Designing a minibinder against an SseB family protein

The target is an SseB family protein from Microbacterium.

Target sequence: MSDHRKAIPAVERAILGARQGTLTPETALWALAAAEVYFLAEDEPKGASLPESPVLLEREGHQFLAVFTSGDAMTTYLTGKRAAVRINGFELLQRIPPSVGVVVNPGADAALELPAQGLAEFVHDVRNTPAP

Starting binder: LSYEDYRSILSYLFGLIEKPSASFSEEEIDDILFDGLEWVDRKSREEGLSLAESRELMYKHFIEFAKEREEEERRAQ

Predicted starting complex, target first:
Amino acid sequence: MSDHRKAIPAVERAILGARQGTLTPETALWALAAAEVYFLAEDEPKGASLPESPVLLEREGHQFLAVFTSGDAMTTYLTGKRAAVRINGFELLQRIPPSVGVVVNPGADAALELPAQGLAEFVHDVRNTPAP
Amino acid sequence: LSYEDYRSILSYLFGLIEKPSASFSEEEIDDILFDGLEWVDRKSREEGLSLAESRELMYKHFIEFAKEREEEERRAQ
């Protein structure tokens, strides 16, 4: 029987590498920005509108948006009437308030915490990069 | 390249691109992305690049990929 699994998605490979120290957190951030991700909202989307009440987590007085790379990663956080929203990672990063960080796959072995300051700087730099 | 061209290339690479119907499977795009990211990460470590230099290398890598694809499409006309 085969012990090997199908290849792990690029975003998950990059996040694991950053957590293990084999890749930089910057590399994981680029992978996240390029990926399709999920976040949870307290209300269901209506028509074409996206929900406006995302589920936030708090650690030591700082707020973080919980972001997931797969549906399986959301299991612990799927409670009540929450809806999963699928979105491109960079689009999501542009929509996050500048005081809010991101935690990817909270509670999992591959969890990665990205502070708000670094995310805001990344989005600003990408949006304002001069043409070569 | 104009600023609009550069932003269009980044939109392609960051998943704002409409899914390619003819060129690459989802797995191929995923592998291309990871290979490029890993290469830039390794180069940055080997050459001691600053964060700004690493971001510049990342931009160049993905812009060059997009330019090569545009050239291939132009030749295929």

All structures and binding changes described here are computational predictions, and none has been measured.

Variant 1. The starting design is our reference, and the change is L37→N, in the binder's third helix, where the leucine rests against target W30 and A31. The predicted outcome is a strongly destabilized complex, so the reference stays. No reliable pose emerges. The likely trouble is that a polar amide sheds water to enter a nonpolar patch and finds little there to hydrogen-bond with.

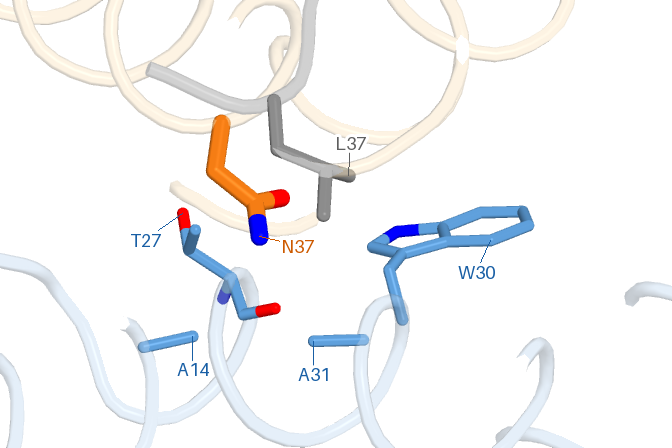
L37→N is overlaid on the earlier design's pose near target A14, T27, W30 and A31, with the old side chain gray, the new one orange and target residues blue. The close-ups each come from a single predicted structure, whose polar contacts are dashed; the description keeps to bonds found in a majority of the models.

Variant 2. Two changes come together: I17→P, at a loop position with no steady target contact, and L51→F, in helix 4, where the leucine touches target E26. As I read the prediction, the pair is a gain for binding, and it becomes the reference. The pose shifts, and F51 meets target W30, F122, D125, V126 and T129, while P17 makes no steady contact. Binder L1, I9 and Y12 reach target E36, N88 and F90 respectively, and binder R55 loses its salt bridges to target E26 and D125. An aromatic ring plausibly suits this largely nonpolar patch, but the pair alone cannot tell us which change helps.

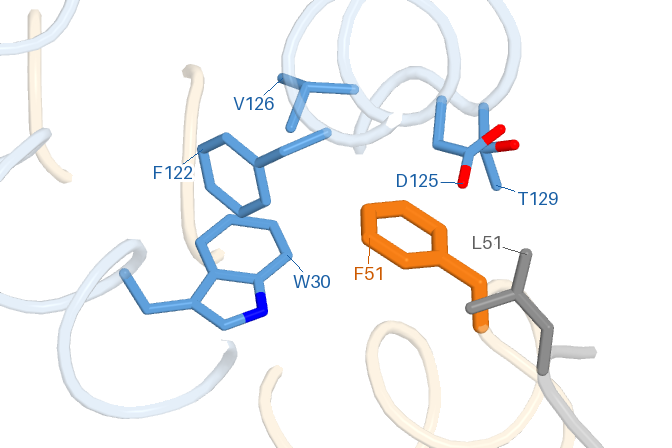
L51→F is shown with the old binder laid onto the new pose, beside target W30, F122, D125, V126 and T129.

Variant 3. Here we examine D41→E with F51→Y. Binder D41, in helix 3, lies against target L23 and T27 and hydrogen-bonds to T24 and T27, while F51 occupies the patch just described. Predicted binding is greatly diminished, and both changes are dropped. The binder has no dependable placement. A longer acid may overshoot the threonines, or the added hydroxyl may fit the patch badly; we cannot separate the two.

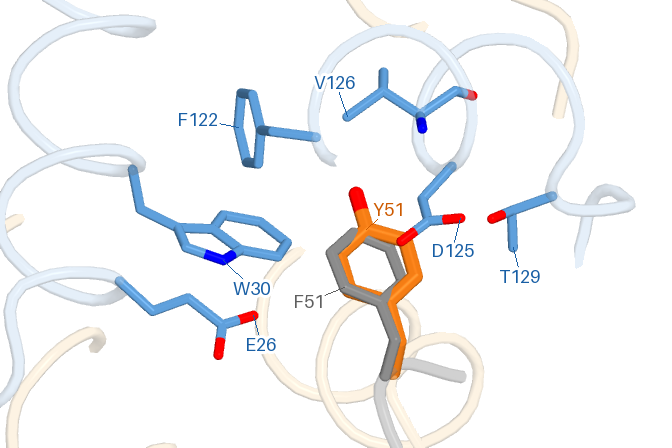
F51→Y is shown with target E26, W30, F122, D125, V126 and T129.

Variant 4. D30→Y and L37→I both alter helix 3. The aspartate touches target P9 and A10 and hydrogen-bonds to the A10 backbone, and the leucine covers target W30 and A31. Under this variant, the modelled interaction is heavily disfavoured, so we keep the reference. In a shifted pose, Y30 lies along target A7, I8 and P9 without that hydrogen bond, and I37 retains only W30. The contacts gained by binder L1, I9 and Y12 disappear, though others form. Either the lost hydrogen bond or isoleucine's different branching could be responsible.

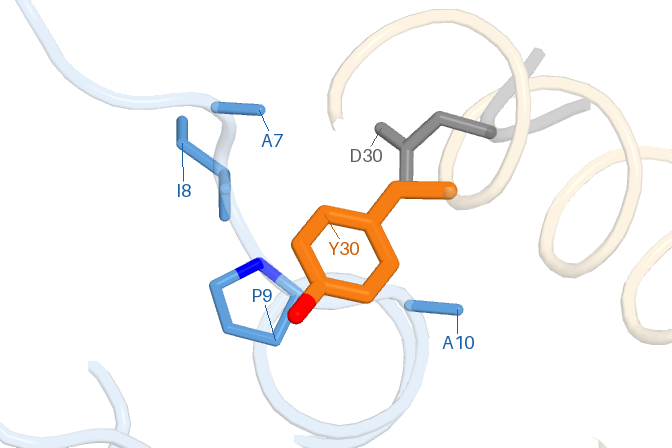
D30→Y is shown with the old binder laid onto the new pose, beside target A7, I8, P9 and A10.

Variant 5. We try A22→S, at a loop position with no steady target contact, along with F51→L, which removes the ring from the patch around target W30 and F122. Binding drops in the model, and neither change is kept. The pose shifts, L51 touches only target E26, and binder L1, I9 and Y12 again lose their partners. S22 makes no steady contact. Since P17 is still present, proline alone seems insufficient to hold the newer pose, although the serine complicates that reading.

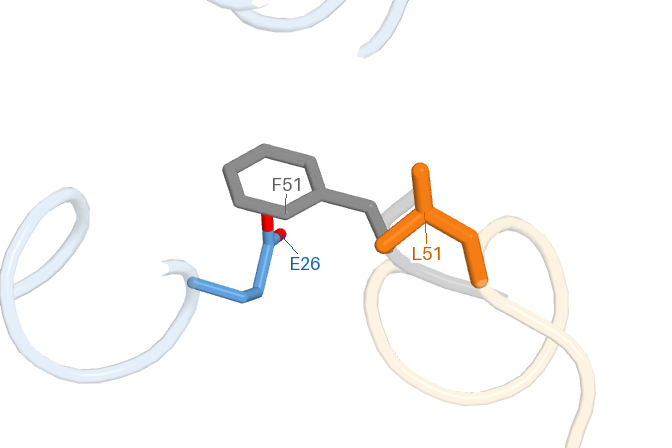
F51→L is shown near target E26, with the old binder laid onto the new pose.

Variant 6. The changes are S21→E in a loop and W39→E in helix 3, and neither original residue touches the target steadily. Swapping them in is predicted to make a stronger binder, which becomes the reference. Neither glutamate forms a steady contact; elsewhere, binder E56 gains target P132 and binder E38 loses target L23. These contacts do not explain the gain. Glutamates may simply suit the binder's exposed surface, but neither can be credited individually.

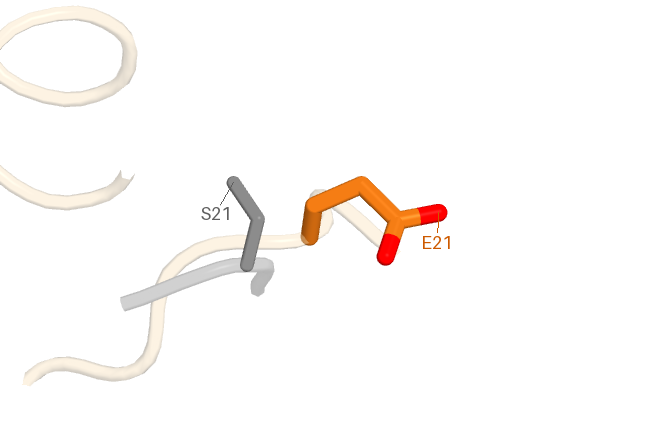
S21→E is shown with no target residue close enough to draw.

Variant 7. L33→F enlarges a helix 3 residue that grazes target A10 and A34, and A52→V enlarges a helix 4 residue that grazes target T129. The computed outcome is a less stable complex, and the reference stands. F33 settles against target A31 and A34, while V52 still only brushes T129. Binder L13 loses target W30 and gains V126, among other rearrangements. Added bulk may disturb neighbouring packing, and valine is also a poorer helix former than alanine.

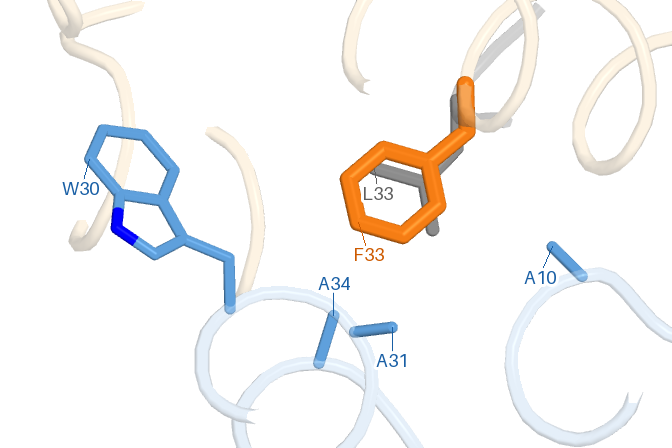
L33→F is shown with target A10, W30, A31 and A34.

Variant 8. The single change L10→I falls in helix 2, where the leucine makes only glancing contact with target A34. I read the prediction as a gain for binding, and I10 joins the reference. The isoleucine touches A34 just as lightly, so contacts offer no explanation. Its shape might improve packing within the binder.

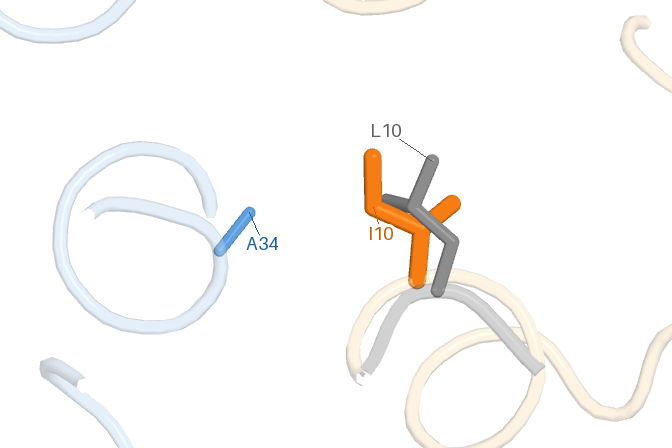
L10→I is shown with target A34.

Variant 9. Next we examine F14→M, in helix 2, where the phenylalanine lies against target W30. Predicted binding is sharply diminished, so F14 stays. Methionine only skims W30. Binder L37 and M58 pick up target T27 and W30 respectively, while binder D41 stops packing against target T24. A flexible chain probably cannot replace the broad, rigid face that a ring offers tryptophan.

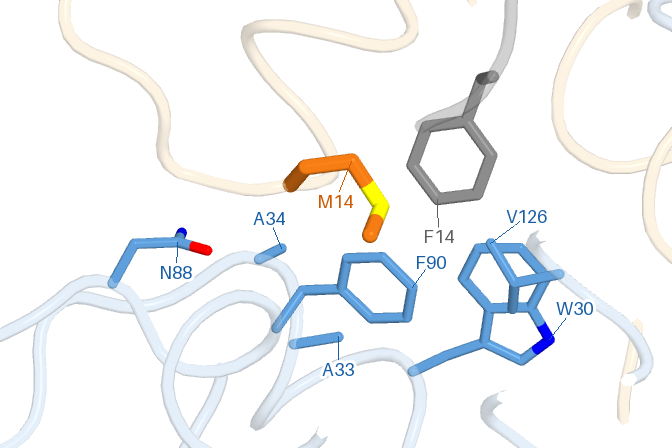
F14→M is shown with the old binder laid onto the new pose, among target W30, A33, A34, N88, F90 and V126.

Variant 10. D31→N removes the charge from a helix 3 residue that forms a salt bridge with target R13. Under this variant, the predicted interaction is essentially unaffected, and the reference keeps D31. The asparagine hydrogen-bonds to the same arginine, which suggests that a neutral polar partner is enough here.

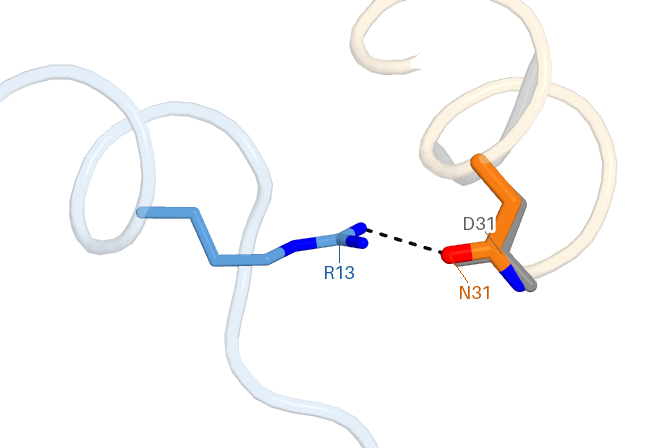
D31→N is shown with target R13.

Variant 11. We try Y3→L, in helix 1, where the tyrosine brushes target N88, together with F51→L at the patch around target W30 and F122. Binding drops steeply in the model, and we keep neither. L3 has no steady contact, and L51 touches only target E26. Binder Y12 loses target V126, binder D30 loses its hydrogen bond to target A10, and binder D41 stops packing against target T24. Removing two rings may loosen the interface broadly, though their shares are unclear.

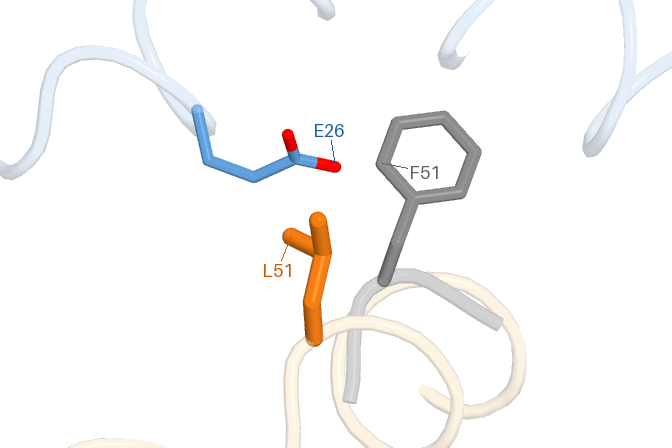
F51→L is shown beside target E26, with the old binder laid onto the new pose.

Variant 12. D41→L replaces the aspartate that hydrogen-bonds to target T24 and T27, and A52→L replaces the alanine that grazes target T129. Swapping them in is expected to leave a far weaker binder, so the reference is unchanged. No convincing pose is found. Leucine's side chain cannot make those hydrogen bonds, and the failure of the earlier glutamate variant also fits a need for a short acid. Both variants carry a second change, however, and crowding at position 52 could matter here.

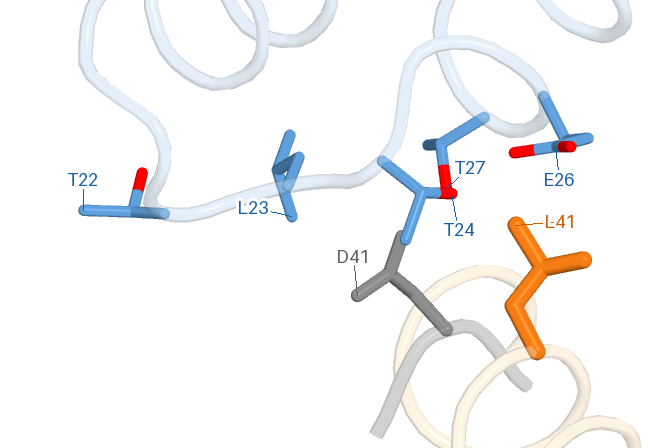
D41→L is shown with target T22, L23, T24, E26 and T27.

Variant 13. Now F51→L is made alone, replacing the ring that touches target W30, F122, D125, V126 and T129. The predicted outcome is a destabilized complex, and F51 is retained. Leucine reaches the same residues except F122, and binder Y12 loses target V126. With the change isolated, we can say that the model prefers phenylalanine, probably because it fills the patch more completely.

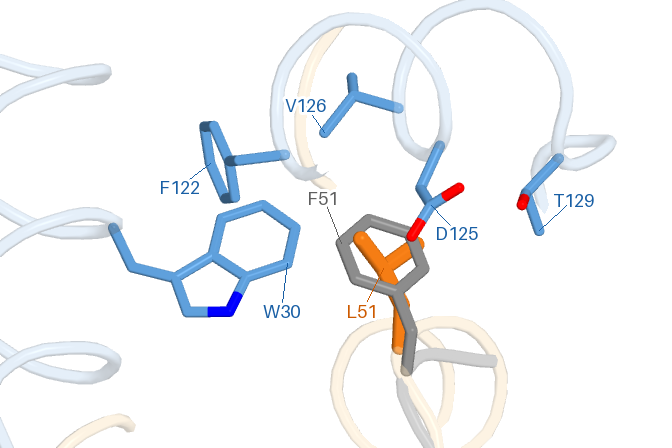
F51→L is shown with target W30, F122, D125, V126 and T129.

Variant 14. Y12→F removes the hydroxyl from a helix 2 residue touching target F90 and V126, and F51→L again replaces the ring beside target W30 and F122. I take the prediction as a loss for binding, so the reference holds. F12 keeps only F90, and L51 keeps only target W30 and D125. New contacts from binder L1 and R45 apparently do not compensate. Because F51→L is unfavourable by itself, we learn little about the hydroxyl.

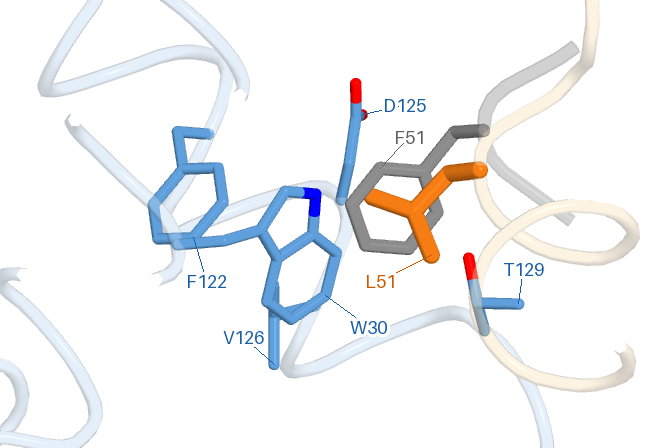
F51→L is shown among target W30, F122, D125, V126 and T129.

Variant 15. Here R55→K is examined. This helix 4 arginine rests on target W30 and T129 and hydrogen-bonds to the backbone of V126 and T129. Computed binding is diminished, and R55 stays. Lysine keeps the T129 contacts and reaches target P132, but loses W30 and the V126 hydrogen bond. Charge is conserved, so arginine's flat group, with its several hydrogen-bond donors, is probably what matters.

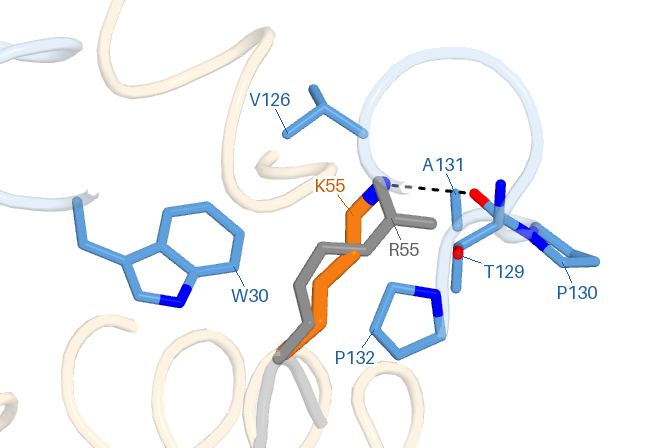
R55→K is shown with target W30, V126, T129, P130, A131 and P132.

Variant 16. E4→P alters a helix 1 position with no steady target contact, and L13→H replaces a helix 2 leucine nestled among target W30, A33, A34 and F90. Under this variant, the predicted interaction is strongly disfavoured, and both changes are discarded. H13 touches target W30 and F122 but loses both alanines and F90, while P4 makes no steady contact. A polar ring may suit this hydrophobic site poorly, and proline may also disturb its helix.

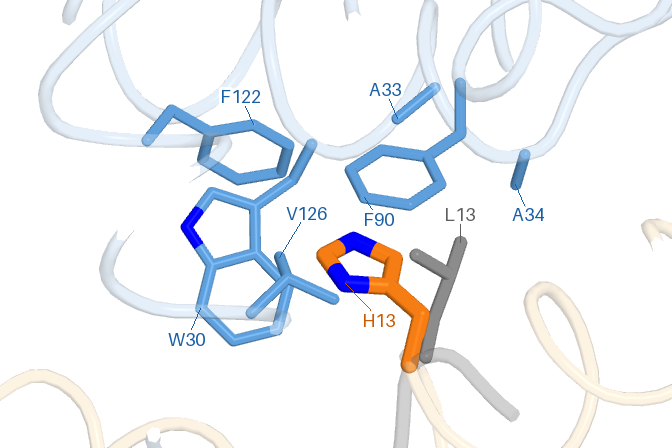
L13→H is shown with target W30, A33, A34, F90, F122 and V126.

The best design is the reference established in variant 8, carrying L10→I, I17→P, S21→E, W39→E and L51→F. It is predicted to bind far better than the starting design, with a confidently modelled interface.

Final binder: LSYEDYRSIISYLFGLPEKPEASFSEEEIDDILFDGLEEVDRKSREEGLSFAESRELMYKHFIEFAKEREEEERRAQ

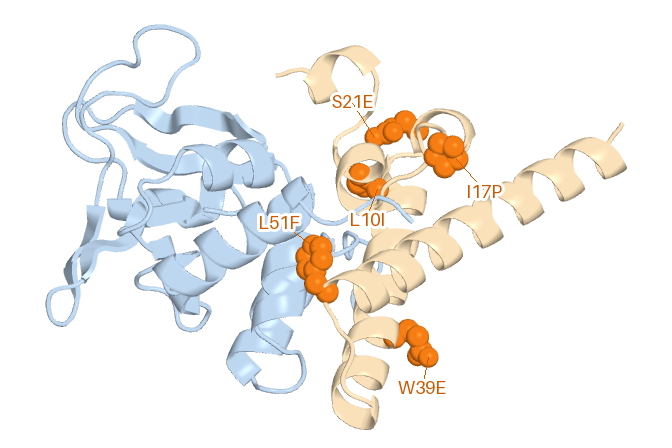
The final complex is shown with the target pale blue, the binder pale orange and the side chains that differ from the start as orange spheres.

The predictions favor a binder that surrounds target W30 with well-fitted, mostly hydrophobic side chains. Single changes support phenylalanine at binder positions 14 and 51, leucine at 37, and arginine at 55, which also hydrogen-bonds to the target backbone. Binder L13 adds to this cluster, and I9 and Y12 extend it toward target N88 and F90. Isoleucine is preferred to leucine at binder position 10, for unclear reasons.

Along helix 3, the favored design keeps short acids at 30, for the target A10 backbone, and at 41, for target T24 and T27, although neither is tested alone. Target R13 accepts aspartate or asparagine at binder position 31. Binder F34 covers target A10, R13, A14 and L23, and binder R45 hydrogen-bonds to the target T22 backbone, but neither is varied.

The predictions argue against a polar amide at 37, leucine or methionine in place of the rings at 51 and 14 respectively, and lysine at 55. Paired changes also suggest caution with histidine at 13 and extra bulk at 30, 33 or 52.